Q: Which surface of the target does the binder cover?

A: The target is the epoxyqueuosine reductase QueH from Lactobacillales. The binder covers a patch of helices and loops, with aromatic and other nonpolar side chains bordered by polar and charged ones. All structures and outcomes here are computed, and no affinity is measured.

Q: The target sequence is MIDVENILEKMKPNQKINYDWVMQQMVKQWQASDIRPKILMHVCCAPCSTYTLEYLSQWADVTIYFANSNIHPKDEYYRREYVTQKFVHDFNKNTGYSVQFLSAPYEPNEFFKIVHGLEEEPEGGDRCKVCYDFRLDKTAEKAVELGFDYFGSALTISPHKNSQTINTIGIDVQKIYDTQYLPSDLKKNKGYQRSVEMCKDYDIYRQCYCGCIFGAKDQGINLLQIKKDAKAFMSDKDGKEEFPNIRFTFNGKSM

The starting design, a 63-residue minibinder, is MSISQRFRIFRLERRIRYLRRRLDRVFDEAARSADGSEGVDLSIYLILRLRDVLRELREAKAQ

Folding the sequences together gives this model.
């Protein structure tokens, strides 16, 4: 498989890295070698999955990995999980692709333990970097376990997240595990605009905060109202959707 | 720094140590639970209290 560091090594020192261009170079090398890799892509939500799947499914066999124990309340976690799985189902139906969907176990206390001591960090600071590392680490570990060629993250679709930081973390995680990182900057090349359009086309629920209690409190989000809205949403959808309940774990257990 | 400020700092530091010990117990219990979300409402309550007390301590020390 093509290693991201081989591409970076050919770039000039101190050059700001366009990770969208780097990803496209890797895709070109896959095409030149007649390779269609298996990719495990971490996603935080359905909106970040939209353009990500439209682009990558052309060139790769994509599995979405929903590993987001940072999300609270629990009802909002399940709403986002459901909406993401529904999007994958609808995307496959519309496009003919066979994108797979996997969820990690919901372990919010593991998240709280790893960010313990960072309670006063501002949004976008060290707590968020630890959160990115936590989710990329789980994705890389799962990618090794299941024999994926690459792991990556759709977090780079967000205009509010630093793609340089996310890609640096992904490359560092790649060095810890025996696996390959797929860099990205999915907001670029009108990717964010395309994600907004796809959210309209697929009637996707759009969340109003990243998902963690720290960001929610800093924004003044009413977490009790979020819980009520998520419960109402899930009650209305359970008996009317054509796909199965979406709670399962990738650790060899189905829900 | 006044005597009342010193006493307030002492009480805040004691409360922080207490909240951290309680959090450690919740995390340990969750690690042994088959349900990874066990005790999460208590964790969130304790974390938000800890954050408030840490802010109060920082403000008290800045006076």
């Amino acid at each position: 498989m093509i290693d991201v560091e081989n591409i970076l090594e050919k770039m000039k020192p101190n050059q700001k890295i366009n990770y969208d261009w780097v990803m496209q170079q890797m895709v070109k090398q896959w095409q030149a070698s007649d390779i269609r890799p298996k990719i495990l892509m971490h996603v935080c939500c359905a909106p970040c999955s939209t353009y990500t799947l439209e682009y990558l499914s052309q060139w790769a066999d994509v599995t979405i990995y929903f590993a987001n124990s940072n999300i609270h309340p629990k009802d909002e976690y399940y709403r986002r999980e459901y909406v993401t799985q529904k999007f994958v189902h609808d995307f496959n139906k519309n496009t003919g692709y066979s994108v797979q969907f996997l969820s990690a176990p919901y372990e919010p206390n593991e998240f709280f333990k790893i960010v313990h001591g960072l309670e006063e960090e501002p949004e976008g600071g060290d707590r968020c970097k630890v959160c990115y590392d936590f989710r990329l680490d789980k994705t890389a570990e799962k990618a090794v376990e299941l024999g994926f060629d690459y792991f990556g993250s759709a977090l780079t679709i967000s205009p509010h997240k630093n793609s340089q930081t996310i890609n640096t973390i992904g490359i560092d995680v790649q060095k810890i595990y025996d696996t390959q990182y797929l860099p990205s900057d999915l907001k670029k090349n009108k990717g964010y605009q395309r994600s907004v359009e796809m959210c309209k086309d697929y009637d996707i629920y759009r969340q109003c905060y990243c998902g963690c209690i720290f960001g929610a409190k800093d924004q003044g989000i009413n977490l009790l109202q979020i819980k009520k809205d998520a419960k109402a949403f899930m009650s209305d959808k359970d008996g009317k959707e054509e796909f199965p309940n979406i709670r399962f774990t990738f650790n060899g257990k189905s829900m | 720094m006044s005597i009342s400020q010193r006493f307030r700092i002492f009480r805040l530091e004691r409360r922080i140590r207490y909240l951290r010990r309680r959090l450690d117990r919740v995390f340990d219990e969750a690690a042994r639970s088959a349900d990874g979300s066990e005790g999460v409402d208590l964790s969130i309550y304790l974390i938000l209290r800890l954050r408030d007390v840490l802010r109060e301590l920082r403000e008290a020390k800045a006076q």

How do they meet?

A: The binder uses two helices and their connecting loop, with F27, V40, I44 and I47 gathered around the target's F112. Every substitution is in the binder, and each mutant is built on, and compared with, the best design so far.

Q: In the binder's loop, S37 hydrogen-bonds to the target's K74 and rests against Y106 and P108. How would you characterise the outcome of S37Q?

A: Predicted binding is unchanged, so serine stays. Glutamine keeps the Y106 contact and hydrogen-bonds to the target's Y78 instead, apparently an even trade.

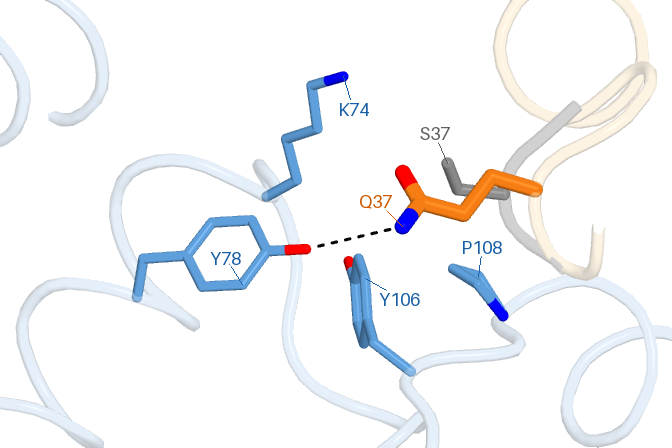
S37Q beside the target's K74, Y78, Y106 and P108, with the old side chain gray, the new one orange and target residues blue. The close-ups each come from a single predicted structure, whose polar contacts are dashed; the description keeps to bonds found in a majority of the models.

Q: L23, in the first helix, only grazes the target's H116. Does L23F cost us anything?

A: Yes, predicted binding falls sharply, and the mutant has no reliable placement on the target. There may be too little room for a rigid ring. Leucine stays.

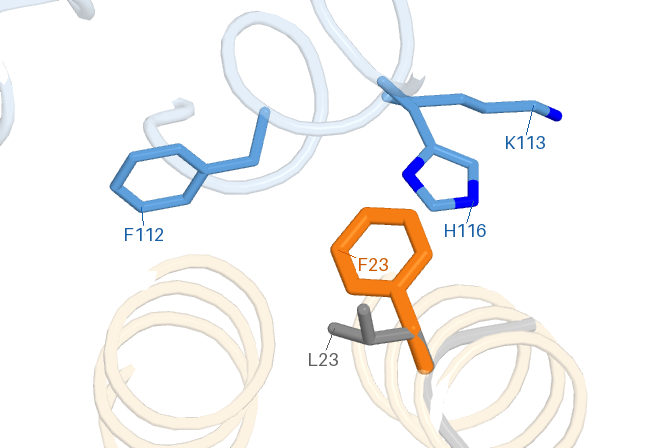
L23F laid onto the earlier design's pose, with the target's F112, K113 and H116.

Q: V40, in the second helix, lies against the target's P108 and F112. What would you anticipate from V40T?

A: Essentially no predicted change, and valine is kept. Threonine touches P108 but no longer F112. Its similar branched shape probably makes it an adequate stand-in.

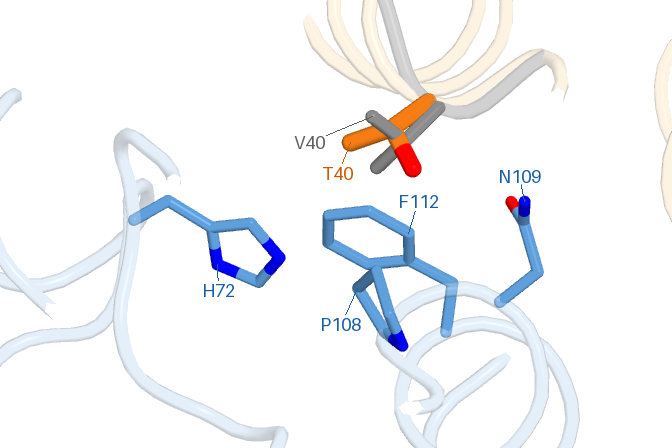
V40T with the target's H72, P108, N109 and F112.

Q: Farther along that helix, R58 forms a salt bridge with the target's E120. What is the outcome of R58Y?

A: Predicted binding is impaired, with no dependable pose, so arginine stays. Tyrosine lacks the positive charge that pairs with glutamate, which may explain the loss.

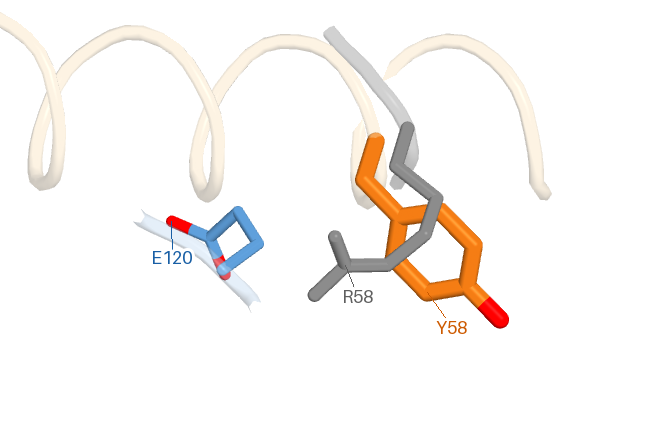
R58Y with the target's E120.

Q: R51, also in the second helix, touches the target's E119 and F214, hydrogen-bonds to the E119 backbone and forms a salt bridge with D218. Is there a cost to R51M?

A: No, it gains predicted binding and becomes the best design so far. Methionine lies against the target's F214 and K217. Elsewhere, the binder's R20 and D52 form salt bridges with E119 and K217 respectively, and L23 settles against H116. A flexible nonpolar chain probably suits the F214 surface, while other residues take over the charge pairing.

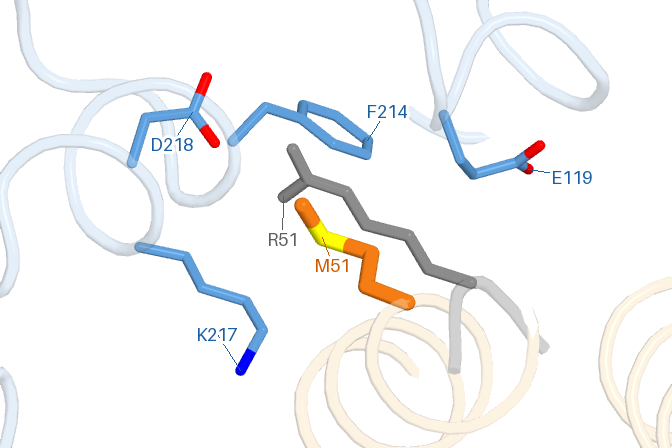
R51M with the target's E119, F214, K217 and D218.

Q: Besides pairing with E119, the first helix's R20 touches the target's H116. What would you expect from R20Y?

A: About the same predicted binding, so arginine remains. Tyrosine touches both residues and hydrogen-bonds to E119, which seems to compensate for the salt bridge.

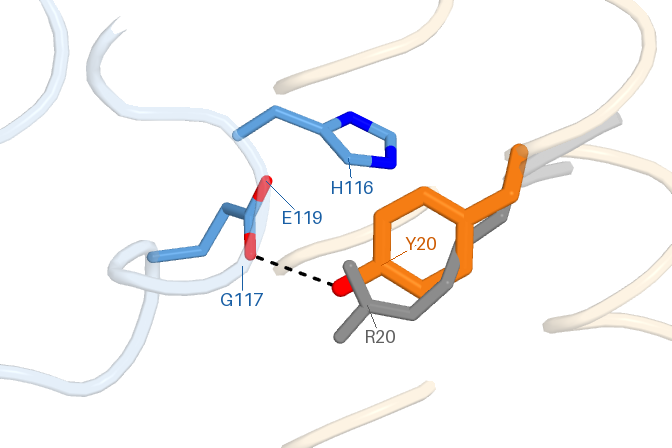
R20Y with the target's H116, G117 and E119.

Q: In the best design so far, the loop's S37 has no consistent contact with the target. How does S37W fare?

A: Predicted binding improves, and tryptophan is carried forward with M51. Its ring covers the target's K74, Y106 and P108, plausibly burying surface that serine leaves open. The binder's R20 also gains a backbone hydrogen bond with H116, V40 reaches N109 and L48 reaches I213, though D52 loses its salt bridge.

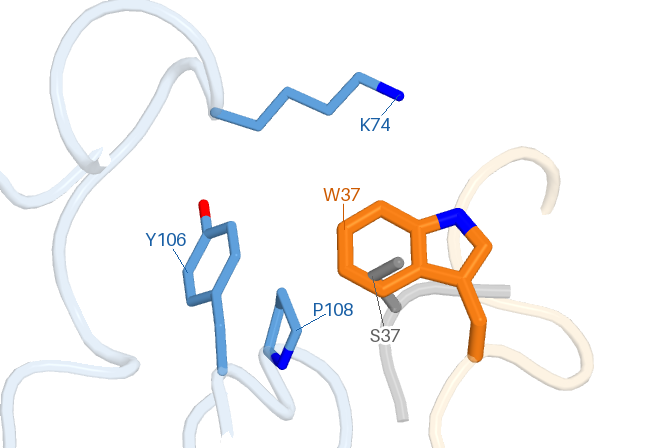
S37W with the target's K74, Y106 and P108.

Q: L48, in the second helix, sits against the target's I213 and K217. Does L48Q cost any binding?

A: Yes, the predicted loss is large, and leucine stays. The binder shifts, leaving glutamine only brushing the target's K217 and L223. A polar amide is probably a poor partner for isoleucine and the hydrocarbon stem of lysine.

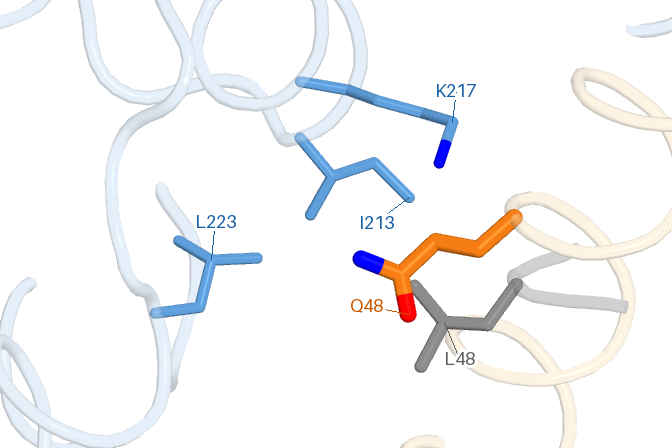
L48Q with the target's I213, K217 and L223.

Q: W37 covers the target's K74, Y106 and P108. If you tried W37Q, what would you anticipate?

A: Essentially no predicted change, so tryptophan is retained. Glutamine hydrogen-bonds to the Y106 backbone, while the binder's I47 loses touch with I213. That bond may offset the lost packing. Still, glutamine ties with serine earlier and with tryptophan here, so the ring's advantage deserves caution.

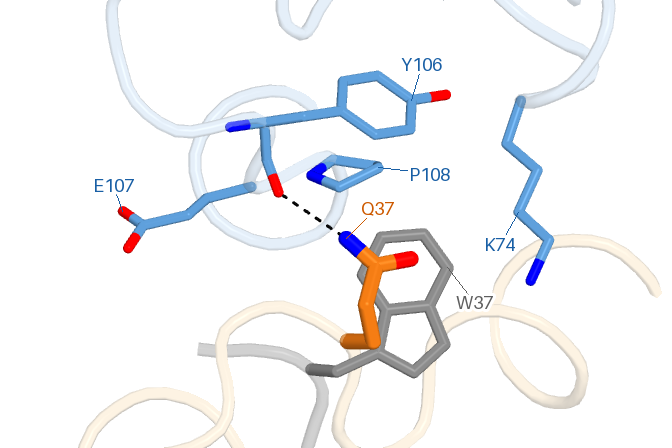
W37Q with the target's K74, Y106, E107 and P108.

Q: I47, in the second helix, nestles among the target's F112, I213 and F214. How would you describe the outcome of I47V?

A: Predicted binding is severely impaired, and isoleucine stays. Valine touches both phenylalanines but misses I213. The binder's D24 also loses a hydrogen bond to H116, and V40 leaves N109. Removing one methyl group probably underfills this nonpolar site and loosens the surrounding fit.

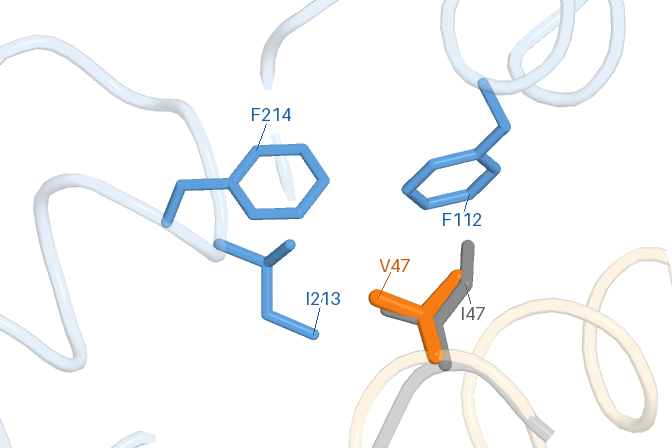
I47V with the target's F112, I213 and F214.

Q: F27, in the first helix, contacts the target's N109, F112, K113 and H116. Do we lose anything with F27W?

A: Yes, predicted binding drops, so phenylalanine stays. Tryptophan keeps those neighbours and hydrogen-bonds to N109, and the binder's D52 regains its salt bridge. However, R20 and D24 lose their hydrogen bonds with H116, and L48 leaves I213. The larger ring may nudge the binder out of its fit.

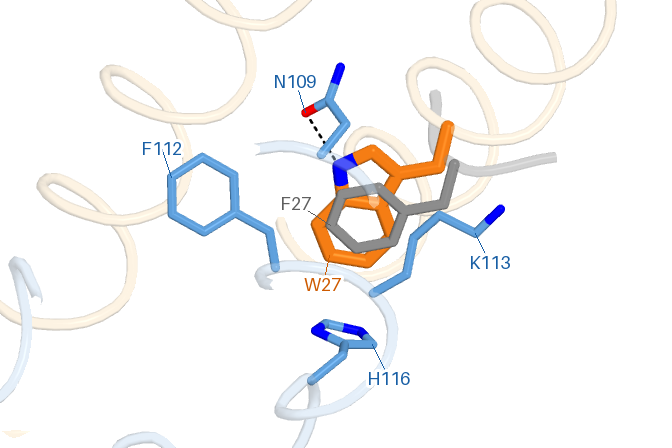
F27W with the target's N109, F112, K113 and H116.

Q: The loop residue E38 makes a backbone hydrogen bond with the target's N109. What would you expect of E38P?

A: A steep predicted decline, so glutamate stays. Proline scarcely reaches N109. The binder's L48 leaves I213 and K217, and R20 loses its backbone bond with H116, although D52 pairs with K217. Proline has no backbone NH and restricts the loop's shape, either of which could break the link to N109.

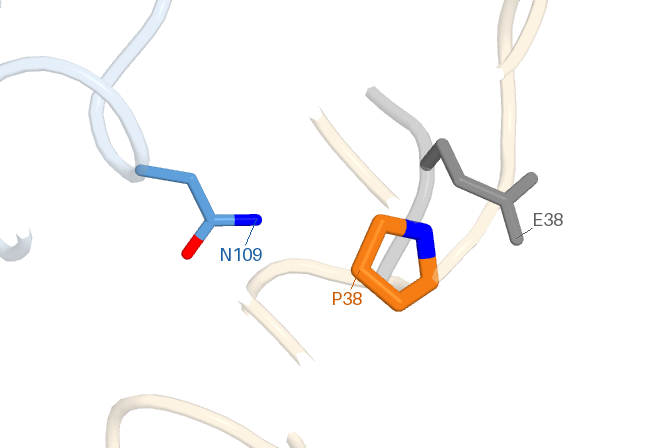
E38P with the target's N109.

Q: L23 now rests against the target's H116. What is the outcome of L23Y?

A: Predicted binding is greatly impaired, with no trustworthy pose, and leucine is kept. Phenylalanine fares similarly, suggesting that the trouble is ring bulk rather than the hydroxyl.

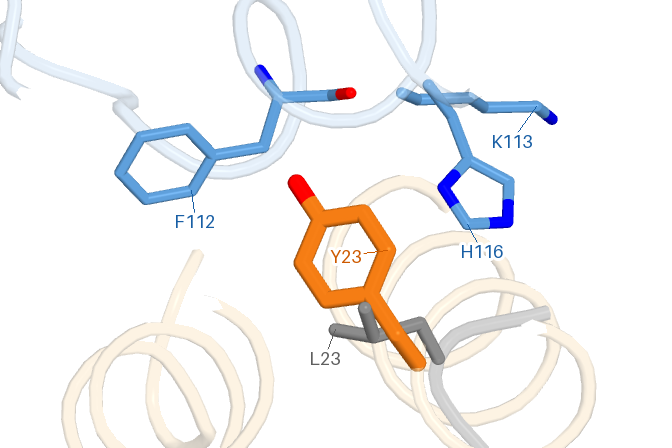
L23Y laid onto the earlier design's pose, with the target's F112, K113 and H116.

Q: Its neighbour D24 hydrogen-bonds to the target's H116. Does D24E cost us anything?

A: No, it gains predicted binding and becomes the best design so far. Glutamate keeps the hydrogen bond and also lies against H116, although the binder's R20 loses its backbone bond there. The extra methylene probably allows a closer fit along the histidine.

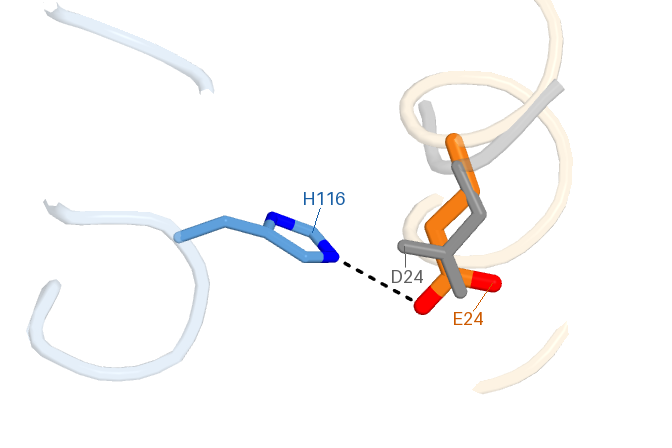
D24E with the target's H116.

Q: A30, in the first helix, touches the target's N109. What would you anticipate from A30S?

A: Essentially no predicted change, so alanine stays. Serine keeps the contact and adds a hydrogen bond to N109, which may only replace bonds otherwise made with water.

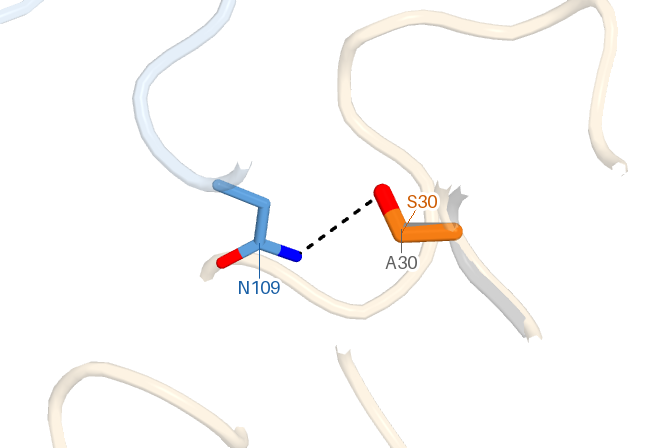
A30S with the target's N109.

Q: E38 still has its backbone hydrogen bond with the target's N109. How would you characterise E38K?

A: Predicted binding is unchanged, and glutamate remains. Lysine preserves the bond despite the reversed charge. Together with the proline result, this suggests that the backbone matters more than the side chain here.

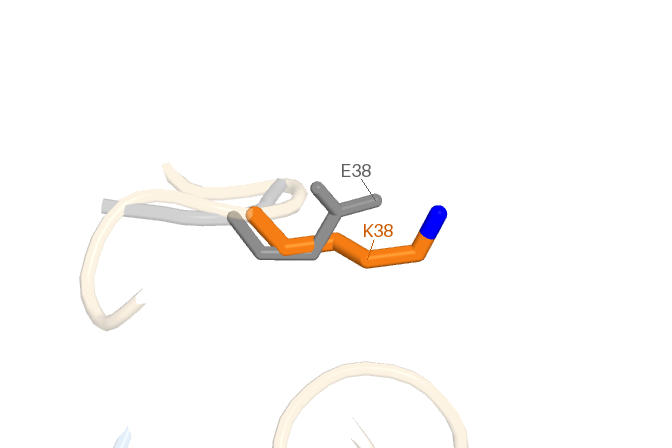
E38K, with no target residue close enough to be drawn.

Q: Which design is best overall?

A: The one carrying D24E/S37W/R51M. Its predicted binding is far better than the starting design's, and its interface is modelled with confidence.

Its sequence is MSISQRFRIFRLERRIRYLRRRLERVFDEAARSADGWEGVDLSIYLILRLMDVLRELREAKAQ

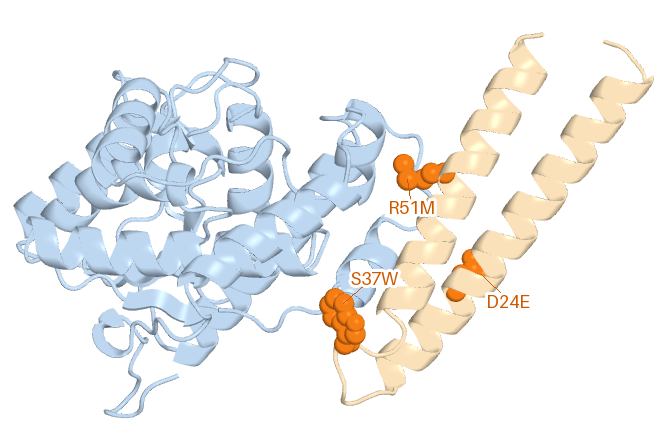
The whole final complex, with the target pale blue, the binder pale orange and the side chains that differ from the start as orange spheres.

Q: What does this target want from a binder?

A: The predictions favor closely fitted nonpolar side chains over the target's F112, I213 and F214: isoleucine at binder position 47, leucine at 48 and methionine at 51. Around the target's H116, they favor leucine at 23, glutamate at 24 and phenylalanine at 27. Arginine at 58 supplies a positive partner for the target's E120, and the loop should keep its backbone hydrogen bond from 38 to the target's N109.

Tryptophan at 37 is favored over serine, though glutamine does about as well as tryptophan. The predictions also tolerate tyrosine at 20, serine at 30, threonine at 40 and lysine at 38. They argue against aromatic rings at 23, a larger ring at 27, proline at 38, a shorter side chain at 47, a polar amide at 48 and tyrosine in place of the charge at 58.